Interviewer: What surface of the target does the binder cover?

Designer: The target is a translation elongation factor-like protein from Anaerolineaceae, possibly just one domain of it. The site is a patch of strands and adjoining loops, mixing hydrophobic, polar and charged side chains. Every structure and effect discussed here is computed by a model rather than measured.

Interviewer: The target sequence is: MEGKKVGEVVHYYDRISVAVIDVRGALKIGDTVHFLGHGSDFQQSISSMQIENEPILQANLGDMIALKTIKPVKRGTTLYVITD

The starting binder, a nanobody, is: QVQLVESGGGLVQAGGSLRLACIASGRTLSRYAMAWFRQAPGKEREFVAAITLRRENTYYGESVKGRFTISRDNAKNTVYLQMNRLKPEDTAVYFCAAGLYFSKEDPGDDGVDFWGQGTQVTVSS

Predicted complex (target, then binder):
């Protein structure tokens, strides 16, 4: 199932399992996202997002967010939102 | 290329105050979160304070919380560290840092993209 590209991983904090995402399209709590590339190919729900260490419910083009991941991801990994 | 130049260090008696400044090149303050780190002789570099880019949220290392204040002045391309009630344990080289994200939960230096050269702060007893 094809998804809409919404961002790219620019940094990863391994100890706390947090990816920093350069957002290129709309994201919100509850979306299912696909991490693809650089050895990653998995999906997860977005259960929490932060901008500048504050929780947010949605993110848009130009935001730099922190997102907790179920697996490590490398810089350059692309993020897609899966649509029905 | 980002360049960061610190100033305002010096010798001060315990209980005194200093204000450090970090002048950033170009549009650094519009693109990066900013932080201060410090390194005492023979010790590992330690997180001091950070200020986020858009919301200007601030957070501090436990040893300086309540005594130090980070701030920014975008018109002057400058980040400040106001240091009050200084102690001999605050003696260190203080570094300005720029990065895309400084974690509140794990405030290490692995998020730093650019460092300043550092300014010495010495607190006498």
């Amino acid at each position: 199932m094809e998804g809409k590209k919404v961002g790219e991983v620019v940094h990863y904090y391994d100890r706390i399992s947090v990816a920093v995402i350069d957002v290129r399209g709309a994201l919100k709590i509850g979306d299912t996202v696909h991490f693809l590339g650089h050895g990653s190919d998995f999906q997860q729900s977005i259960s929490s997002m932060q901008i500048e260490n504050e929780p947010i419910l949605q993110a848009n083009l130009g935001d730099m967010i922190a997102l907790k991941t179920i697996k490590p991801v490398k810089r350059g990994t692309t993020l897609y939102v899966i649509t029905d | 290329q980002v360049q960061l130049v610190e100033s305002g260090g010096g010798l001060v008696q315990a209980g005194g105050s200093l204000r450090l400044a970090c002048i950033a090149s170009g549009r650094t303050l519009s693109r990066y979160a900013m932080a201060w780190f410090r390194q005492a002789p023979g010790k590992e570099r330690e997180f001091v304070a950070a200020i986020t880019l858009r919301r200007e949220n601030t957070y501090y290392g436990e040893s300086v919380k309540g005594r130090f204040t980070i701030s920014r002045d975008n018109a002057k391309n400058t980040v400040y560290l106001q240091m009050n009630r200084l102690k001999p344990e605050d003696t260190a080289v203080y570094f300005c840092a720029a990065g895309l994200y400084f974690s509140k939960e794990d405030p290490g230096d692995d998020g730093v993209d650019f460092w300043g050269q550092g300014t010495q702060v010495t607190v006498s007893s």

Numbering runs sequentially along each chain, with no antibody scheme. Where does that leave us?

Designer: With a baseline that the model cannot place reliably on the target. Each mutant alters the binder and is compared with the baseline, meaning the best design so far.

Interviewer: Claim: L53G+Y101F+G111D and the baseline are predicted to bind about equally. True or false?

Designer: False, the mutant does worse. It strips a side chain from CDR2, while CDR3 loses a hydroxyl and gains a charge. Neither design settles into a dependable position, so contacts offer no explanation.

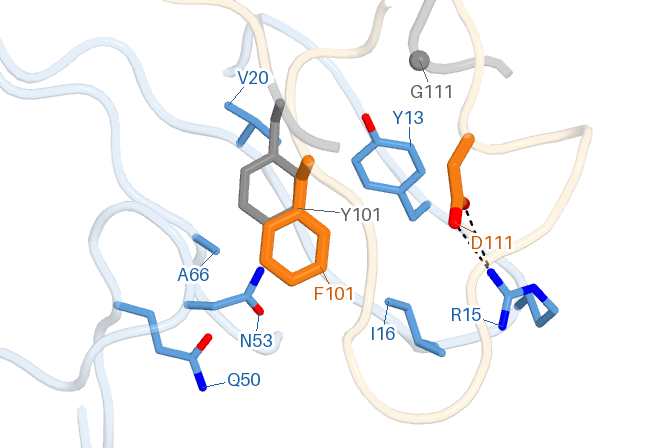
Y101F and G111D, with old side chains gray, new ones orange, and target residues including Y13, R15 and N53 blue. Each close-up shows one of several predicted models, with close polar atoms joined by dashes; some don't hold up in repeat predictions, and the text doesn't count them.

Interviewer: Would R54W+R55N+L100W be preferred?

Designer: No, the baseline is predicted to bind better. CDR2 gives up positive charge, and both it and CDR3 gain a bulky tryptophan. Placement is still uncertain, so the cause is too.

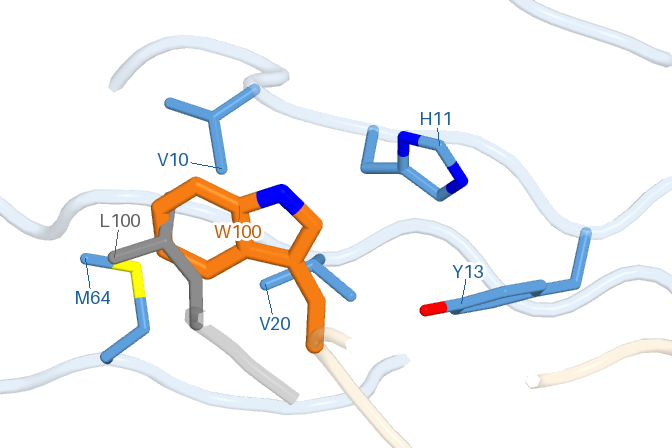
L100W near target V10, Y13 and M64.

Interviewer: Judge R54K: does predicted binding drop?

Designer: No, it climbs. The binder now has a credible position, with a backbone hydrogen bond between K54 in CDR2 and target E52. Lysine keeps arginine's charge with a smaller tip, though that bond doesn't explain the preference. R54K enters the baseline.

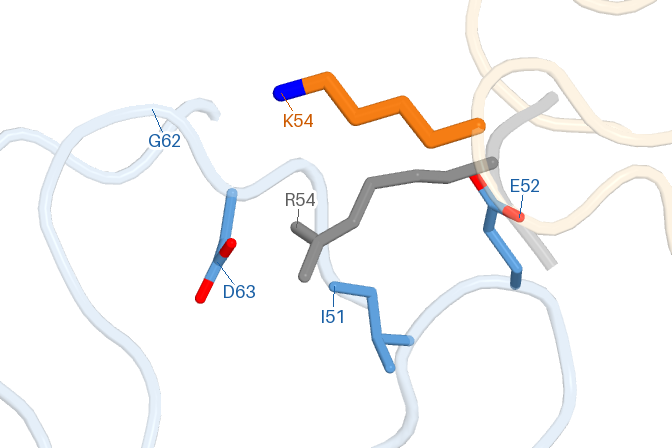
R54K near target I51, E52 and D63.

Interviewer: Is L53A+S103P expected to be a poorer binder?

Designer: No, a better one, and both mutations stay. Binder position 53 only grazes target E52 either way. In CDR3, S103 rests on target Y13 and has a backbone hydrogen bond to it. Proline gives up that bond but lies against both Y13 and I16, while binder D106 leaves Y13. A rigid, nonpolar ring plausibly suits this spot, though alanine may contribute.

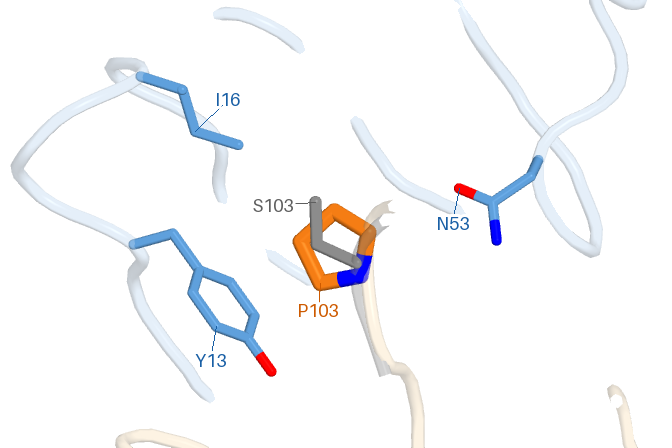
S103P beside target Y13, I16 and N53.

Interviewer: Claim: A53W+P103S is predicted to match the baseline. True or false?

Designer: False, it binds worse in the model. For all its bulk, the tryptophan merely brushes target E52. Serine recovers the bond to target Y13 but loses I16, and binder D110 comes off Y13. Binder R31 gains a salt bridge to target D22 and a bond to G62's backbone, but nears the like-charged R24. This fits a preference for proline without isolating it.

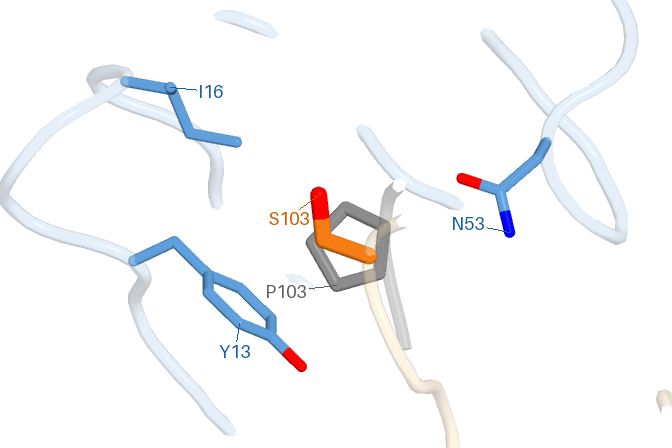
P103S beside target Y13, I16 and N53.

Interviewer: Would the predictions prefer D113E?

Designer: No, neither design comes out ahead, so aspartate stays. This CDR3 residue just reaches target R75. Glutamate is longer and equally negative, yet finds no lasting contact.

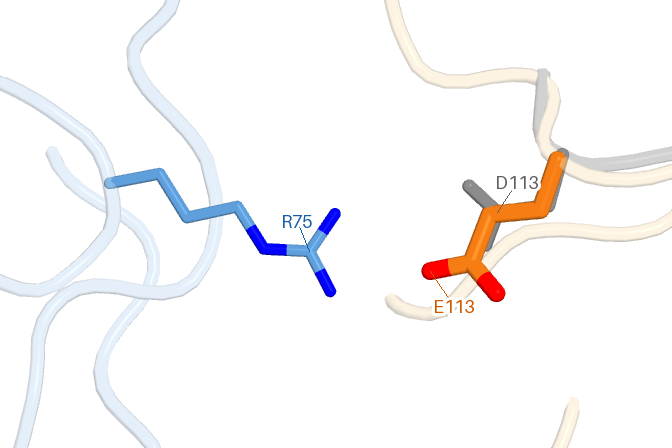
D113E and target R75.

Interviewer: Judge P103S+E105D: does modelled binding drop?

Designer: Yes, steeply. Binder P103 and E105 both lean on target I16. Serine hardly touches it, and the shorter aspartate leaves the target. Binder Y101 shifts from target E52 and the N53 backbone toward Y13, Q50 and the N53 side chain, and binder N57 loses its bond to E52's backbone. Weakening the support around I16 seems to rearrange the wider interface.

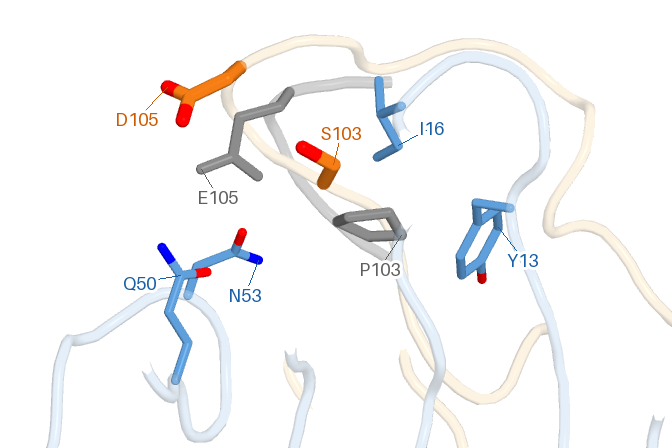
P103S and E105D near target Y13, I16, Q50 and N53.

Interviewer: Is K104N+D110E a poorer binder in the model?

Designer: Yes, poorer. In CDR3, asparagine keeps lysine's packing and backbone bond with target N53, and binder Y101 gains packing there. The longer E110 still lies on target Y13, but its hydrogen bond to H11 now involves backbone. That change or the lost positive charge might matter, but such similar contacts explain little.

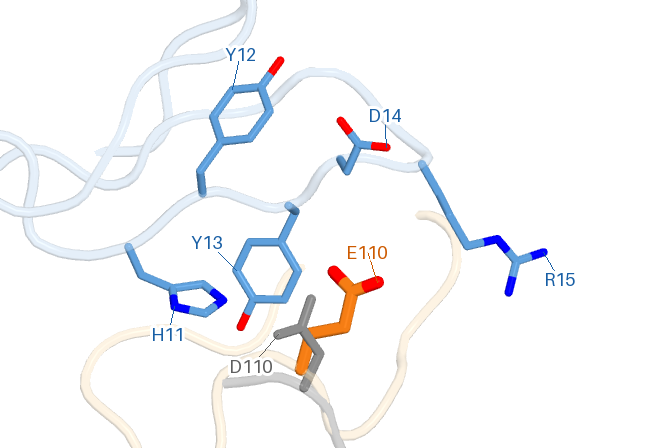
D110E near target H11, Y13 and R15.

Interviewer: Claim: Y101L leaves predicted binding about the same. True or false?

Designer: False, it is far worse, and the binder can no longer be placed with confidence. Y101 in CDR3 nestles against target V20, E52, I65 and A66, with a backbone bond to Y13 and a hydrogen bond to N53's backbone. Leucine is hydrophobic but lacks the flat ring, the reach and the hydroxyl. Since this is a lone mutation, it marks the tyrosine as a likely anchor.

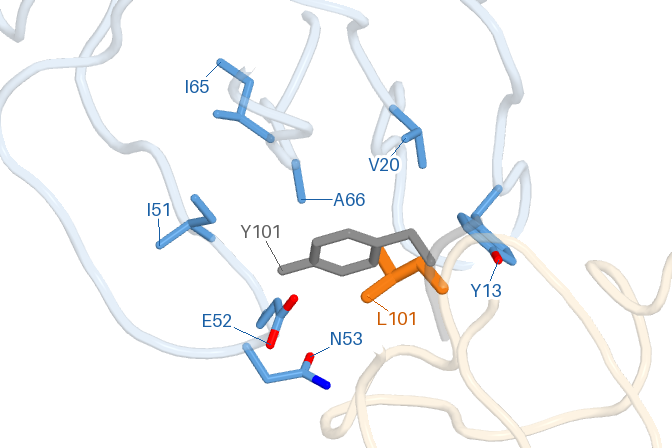
Y101L among target Y13, V20, E52, N53, I65 and A66.

Interviewer: Would D106E+G111D be preferred?

Designer: No, the baseline is predicted to bind far better, and the mutant has no reliable placement. In the baseline's CDR3, D106 forms a salt bridge with target R15 and rests on I16, while G111 skims H11 and Y13. Glutamate may be too long, or aspartate may crowd glycine's place; the pair can't be separated.

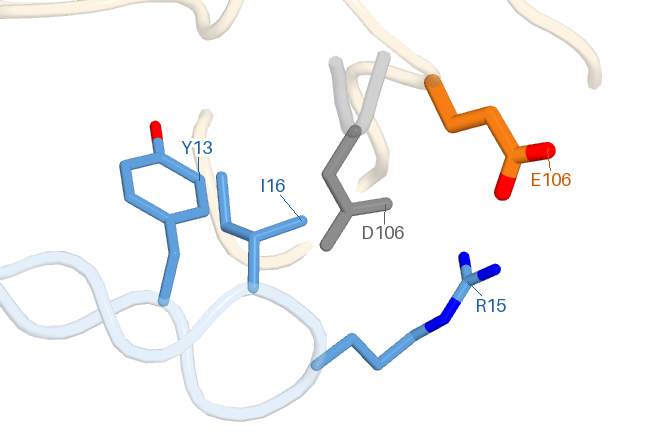
D106E near target Y13, R15 and I16, with the mutant overlaid on the baseline's pose.

Interviewer: Judge T28S+G99M: does predicted binding drop?

Designer: No, it climbs sharply, and both join the baseline. Position 28 in CDR1 stays clear of the target, and M99 in CDR3 only just meets target Y13. The gains lie elsewhere: binder R31 forms a salt bridge with target D22, binder A53 a backbone bond with target E52, and binder Y59 a hydrogen bond with target N53. Replacing a flexible glycine may steady CDR3, but that is an inference, and neither mutation appears alone.

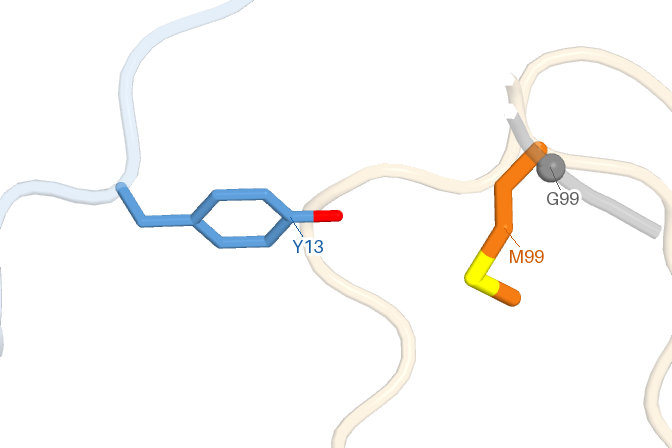
G99M beside target Y13.

Interviewer: Is P103Y+D106Q expected to bind more poorly?

Designer: Yes, much more poorly. Tyrosine keeps target I16 but loses Y13. Glutamine hydrogen-bonds to target R15 and still meets I16, but has no charge to complement the arginine. Binder N57, Y59 and D110 also lose their bonds to target E52, N53 and H11, respectively, which suggests that the disturbance spreads beyond CDR3.

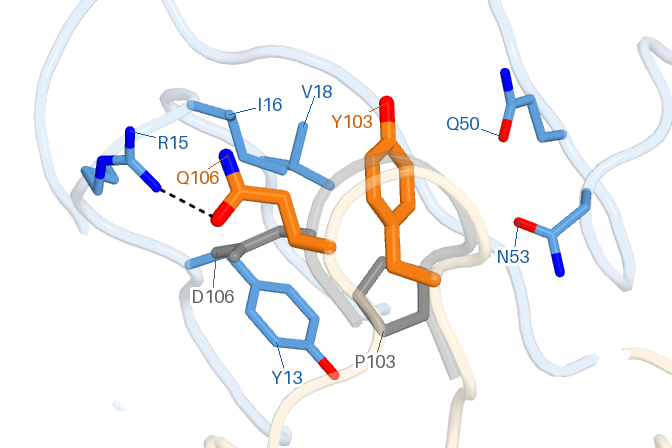
P103Y and D106Q near target Y13, R15 and I16.

Interviewer: Claim: E56Q and the baseline are predicted to bind about equally. True or false?

Designer: True, so the baseline is unchanged. Removing a negative charge near target E52 might ease repulsion, but this CDR2 residue hardly reaches it in either form.

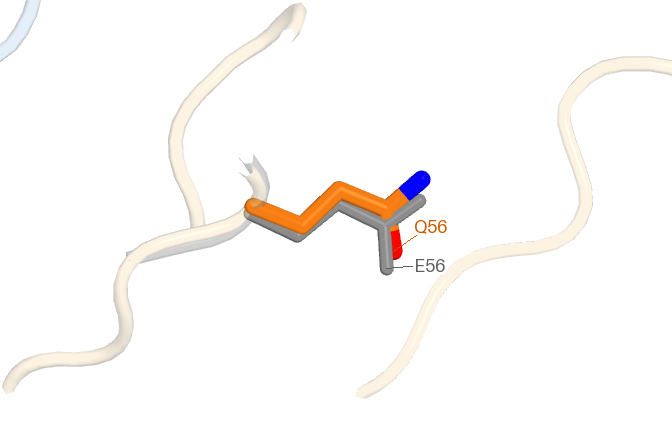
E56Q, with no target residue close enough to be drawn.

Interviewer: Would Y101F+D106T be preferred?

Designer: No, its predicted binding is far weaker. Phenylalanine keeps target V20, A66 and the backbone bond to Y13. Lacking a hydroxyl, it loses the bonds to the E52 and N53 backbone, and it also slips off I51, E52, M64 and I65. Threonine leaves target R15 and only brushes I16, while binder N57 and Y59 lose their hold on target E52 and N53. The hydroxyl probably helps seat the ring, though threonine may share the blame.

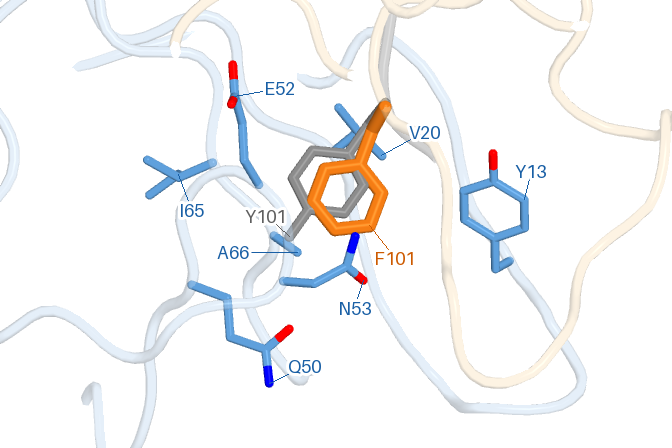
Y101F among target Y13, V20, E52, N53 and A66.

Interviewer: Judge L100I+K104R: does modelled binding drop?

Designer: Yes, a long way. L100 in CDR3 spans target V10 and M64, whereas isoleucine, branching nearer the backbone, reaches only M64. Arginine keeps lysine's contacts with target N53. Binder Y101, P103 and D106 lose packing on target I51, I16 and R15, respectively. Isoleucine's shape is a plausible cause, but arginine isn't cleared.

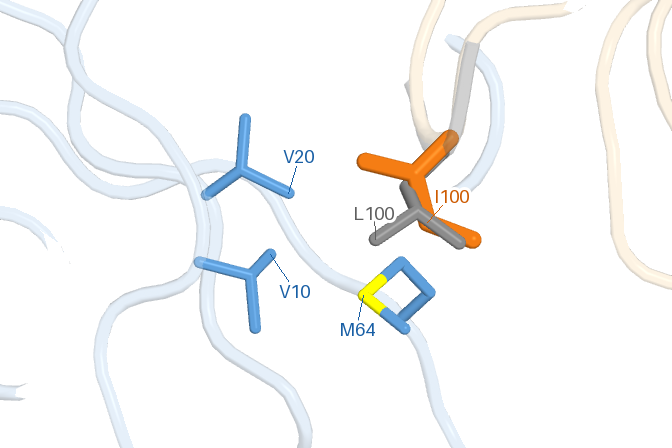
L100I near target V10, V20 and M64.

Interviewer: Is E56Q+L100Y+D113E a poorer binder in the model?

Designer: No, a better one, and all three are carried forward. Q56 remains marginal, Y100 covers target V10 and M64 as leucine does, and E113 now forms a salt bridge with target R75. E56Q and D113E each make little difference alone, which hints at tyrosine's broad ring. But the salt bridge is absent from that earlier D113E mutant, so the combination may matter.

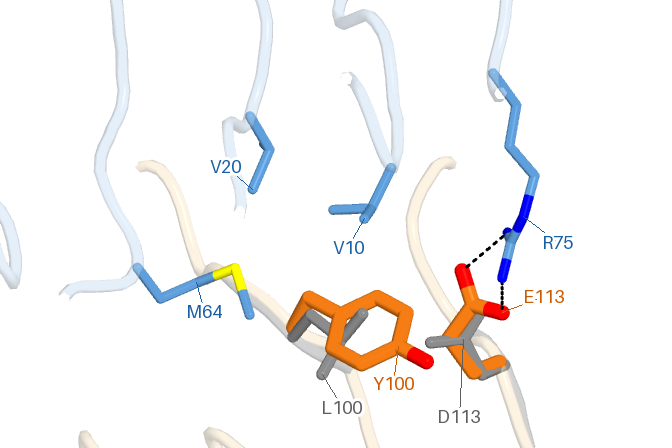
L100Y and D113E with target V10, V20, M64 and R75.

Interviewer: Claim: Y100I+E105M is predicted to equal the baseline. True or false?

Designer: False, it is far worse. Isoleucine again keeps target M64 but misses V10, and binder Y101 again leaves target I51. Methionine retains a light touch on target I16 but drops glutamate's faint contacts with Q50 and N53. The repeated pattern counts against isoleucine, although it has a companion mutation both times.

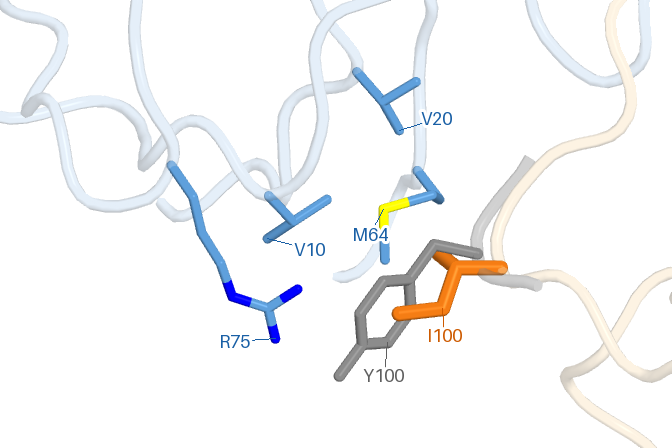
Y100I near target V10, V20 and M64.

Interviewer: Would A53T+E113Q be preferred?

Designer: No, predicted binding is about level, and the baseline stands. Threonine keeps the backbone bond with target E52 and adds a hydrogen bond to it. Neutral glutamine loses the salt bridge, only skimming target R75 and H11. Either both changes are minor or they cancel.

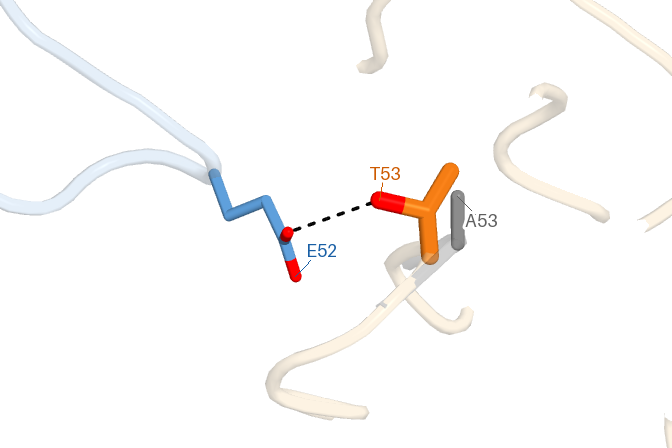
A53T beside target E52.

Interviewer: Which design is best overall?

Designer: The one carrying T28S+L53A+R54K+E56Q+G99M+L100Y+S103P+D113E. It has a confidently modelled interface and is predicted to bind far better than the start.

Its sequence is: QVQLVESGGGLVQAGGSLRLACIASGRSLSRYAMAWFRQAPGKEREFVAAITAKRQNTYYGESVKGRFTISRDNAKNTVYLQMNRLKPEDTAVYFCAAMYYFPKEDPGDDGVEFWGQGTQVTVSS

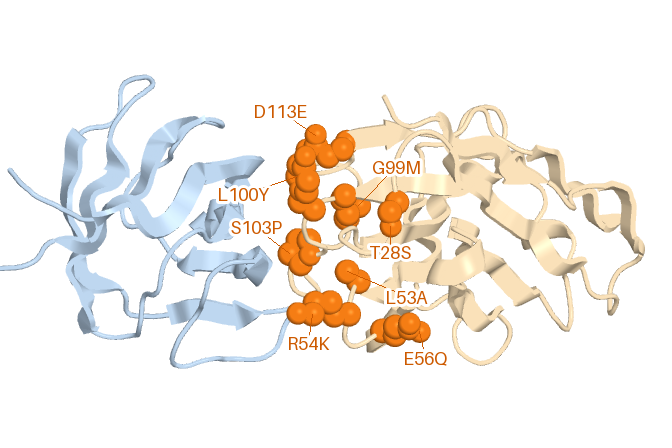
The whole final complex, with the target pale blue, the binder pale orange and the side chains that differ from the start as orange spheres.

Interviewer: So what does this target want from a binder?

Designer: The predictions favor a CDR3 that covers the hydrophobic strands and bonds to the neighbouring loops. The clearest case is tyrosine at binder position 101, with its ring against target V20, I51, I65 and A66 and its hydroxyl able to reach the N53 backbone.

The evidence around it comes from combined mutations. It favors tyrosine or leucine at binder position 100 to span target V10 and M64, a compact proline at 103 against target Y13 and I16, and aspartates at 106 and 110 facing target R15 and H11. Methionine at 99 may help shape the loop.

CDR2 supplies a polar grip: binder residues 52 to 55, including the favored K54, hydrogen-bond with target E52, binder R55 pairs with target E54, and binder N57 and Y59 bond along the same target loop. Salt bridges from binder R31 to target D22 and binder E113 to target R75 complete the site, though the latter may be dispensable.

Binder position 56 tolerates glutamate or glutamine. The predictions argue against leucine at 101 and, less directly, against phenylalanine there, isoleucine at 100, and replacing P103 or D106. In this CDR3, even swaps that look conservative can be costly in the model.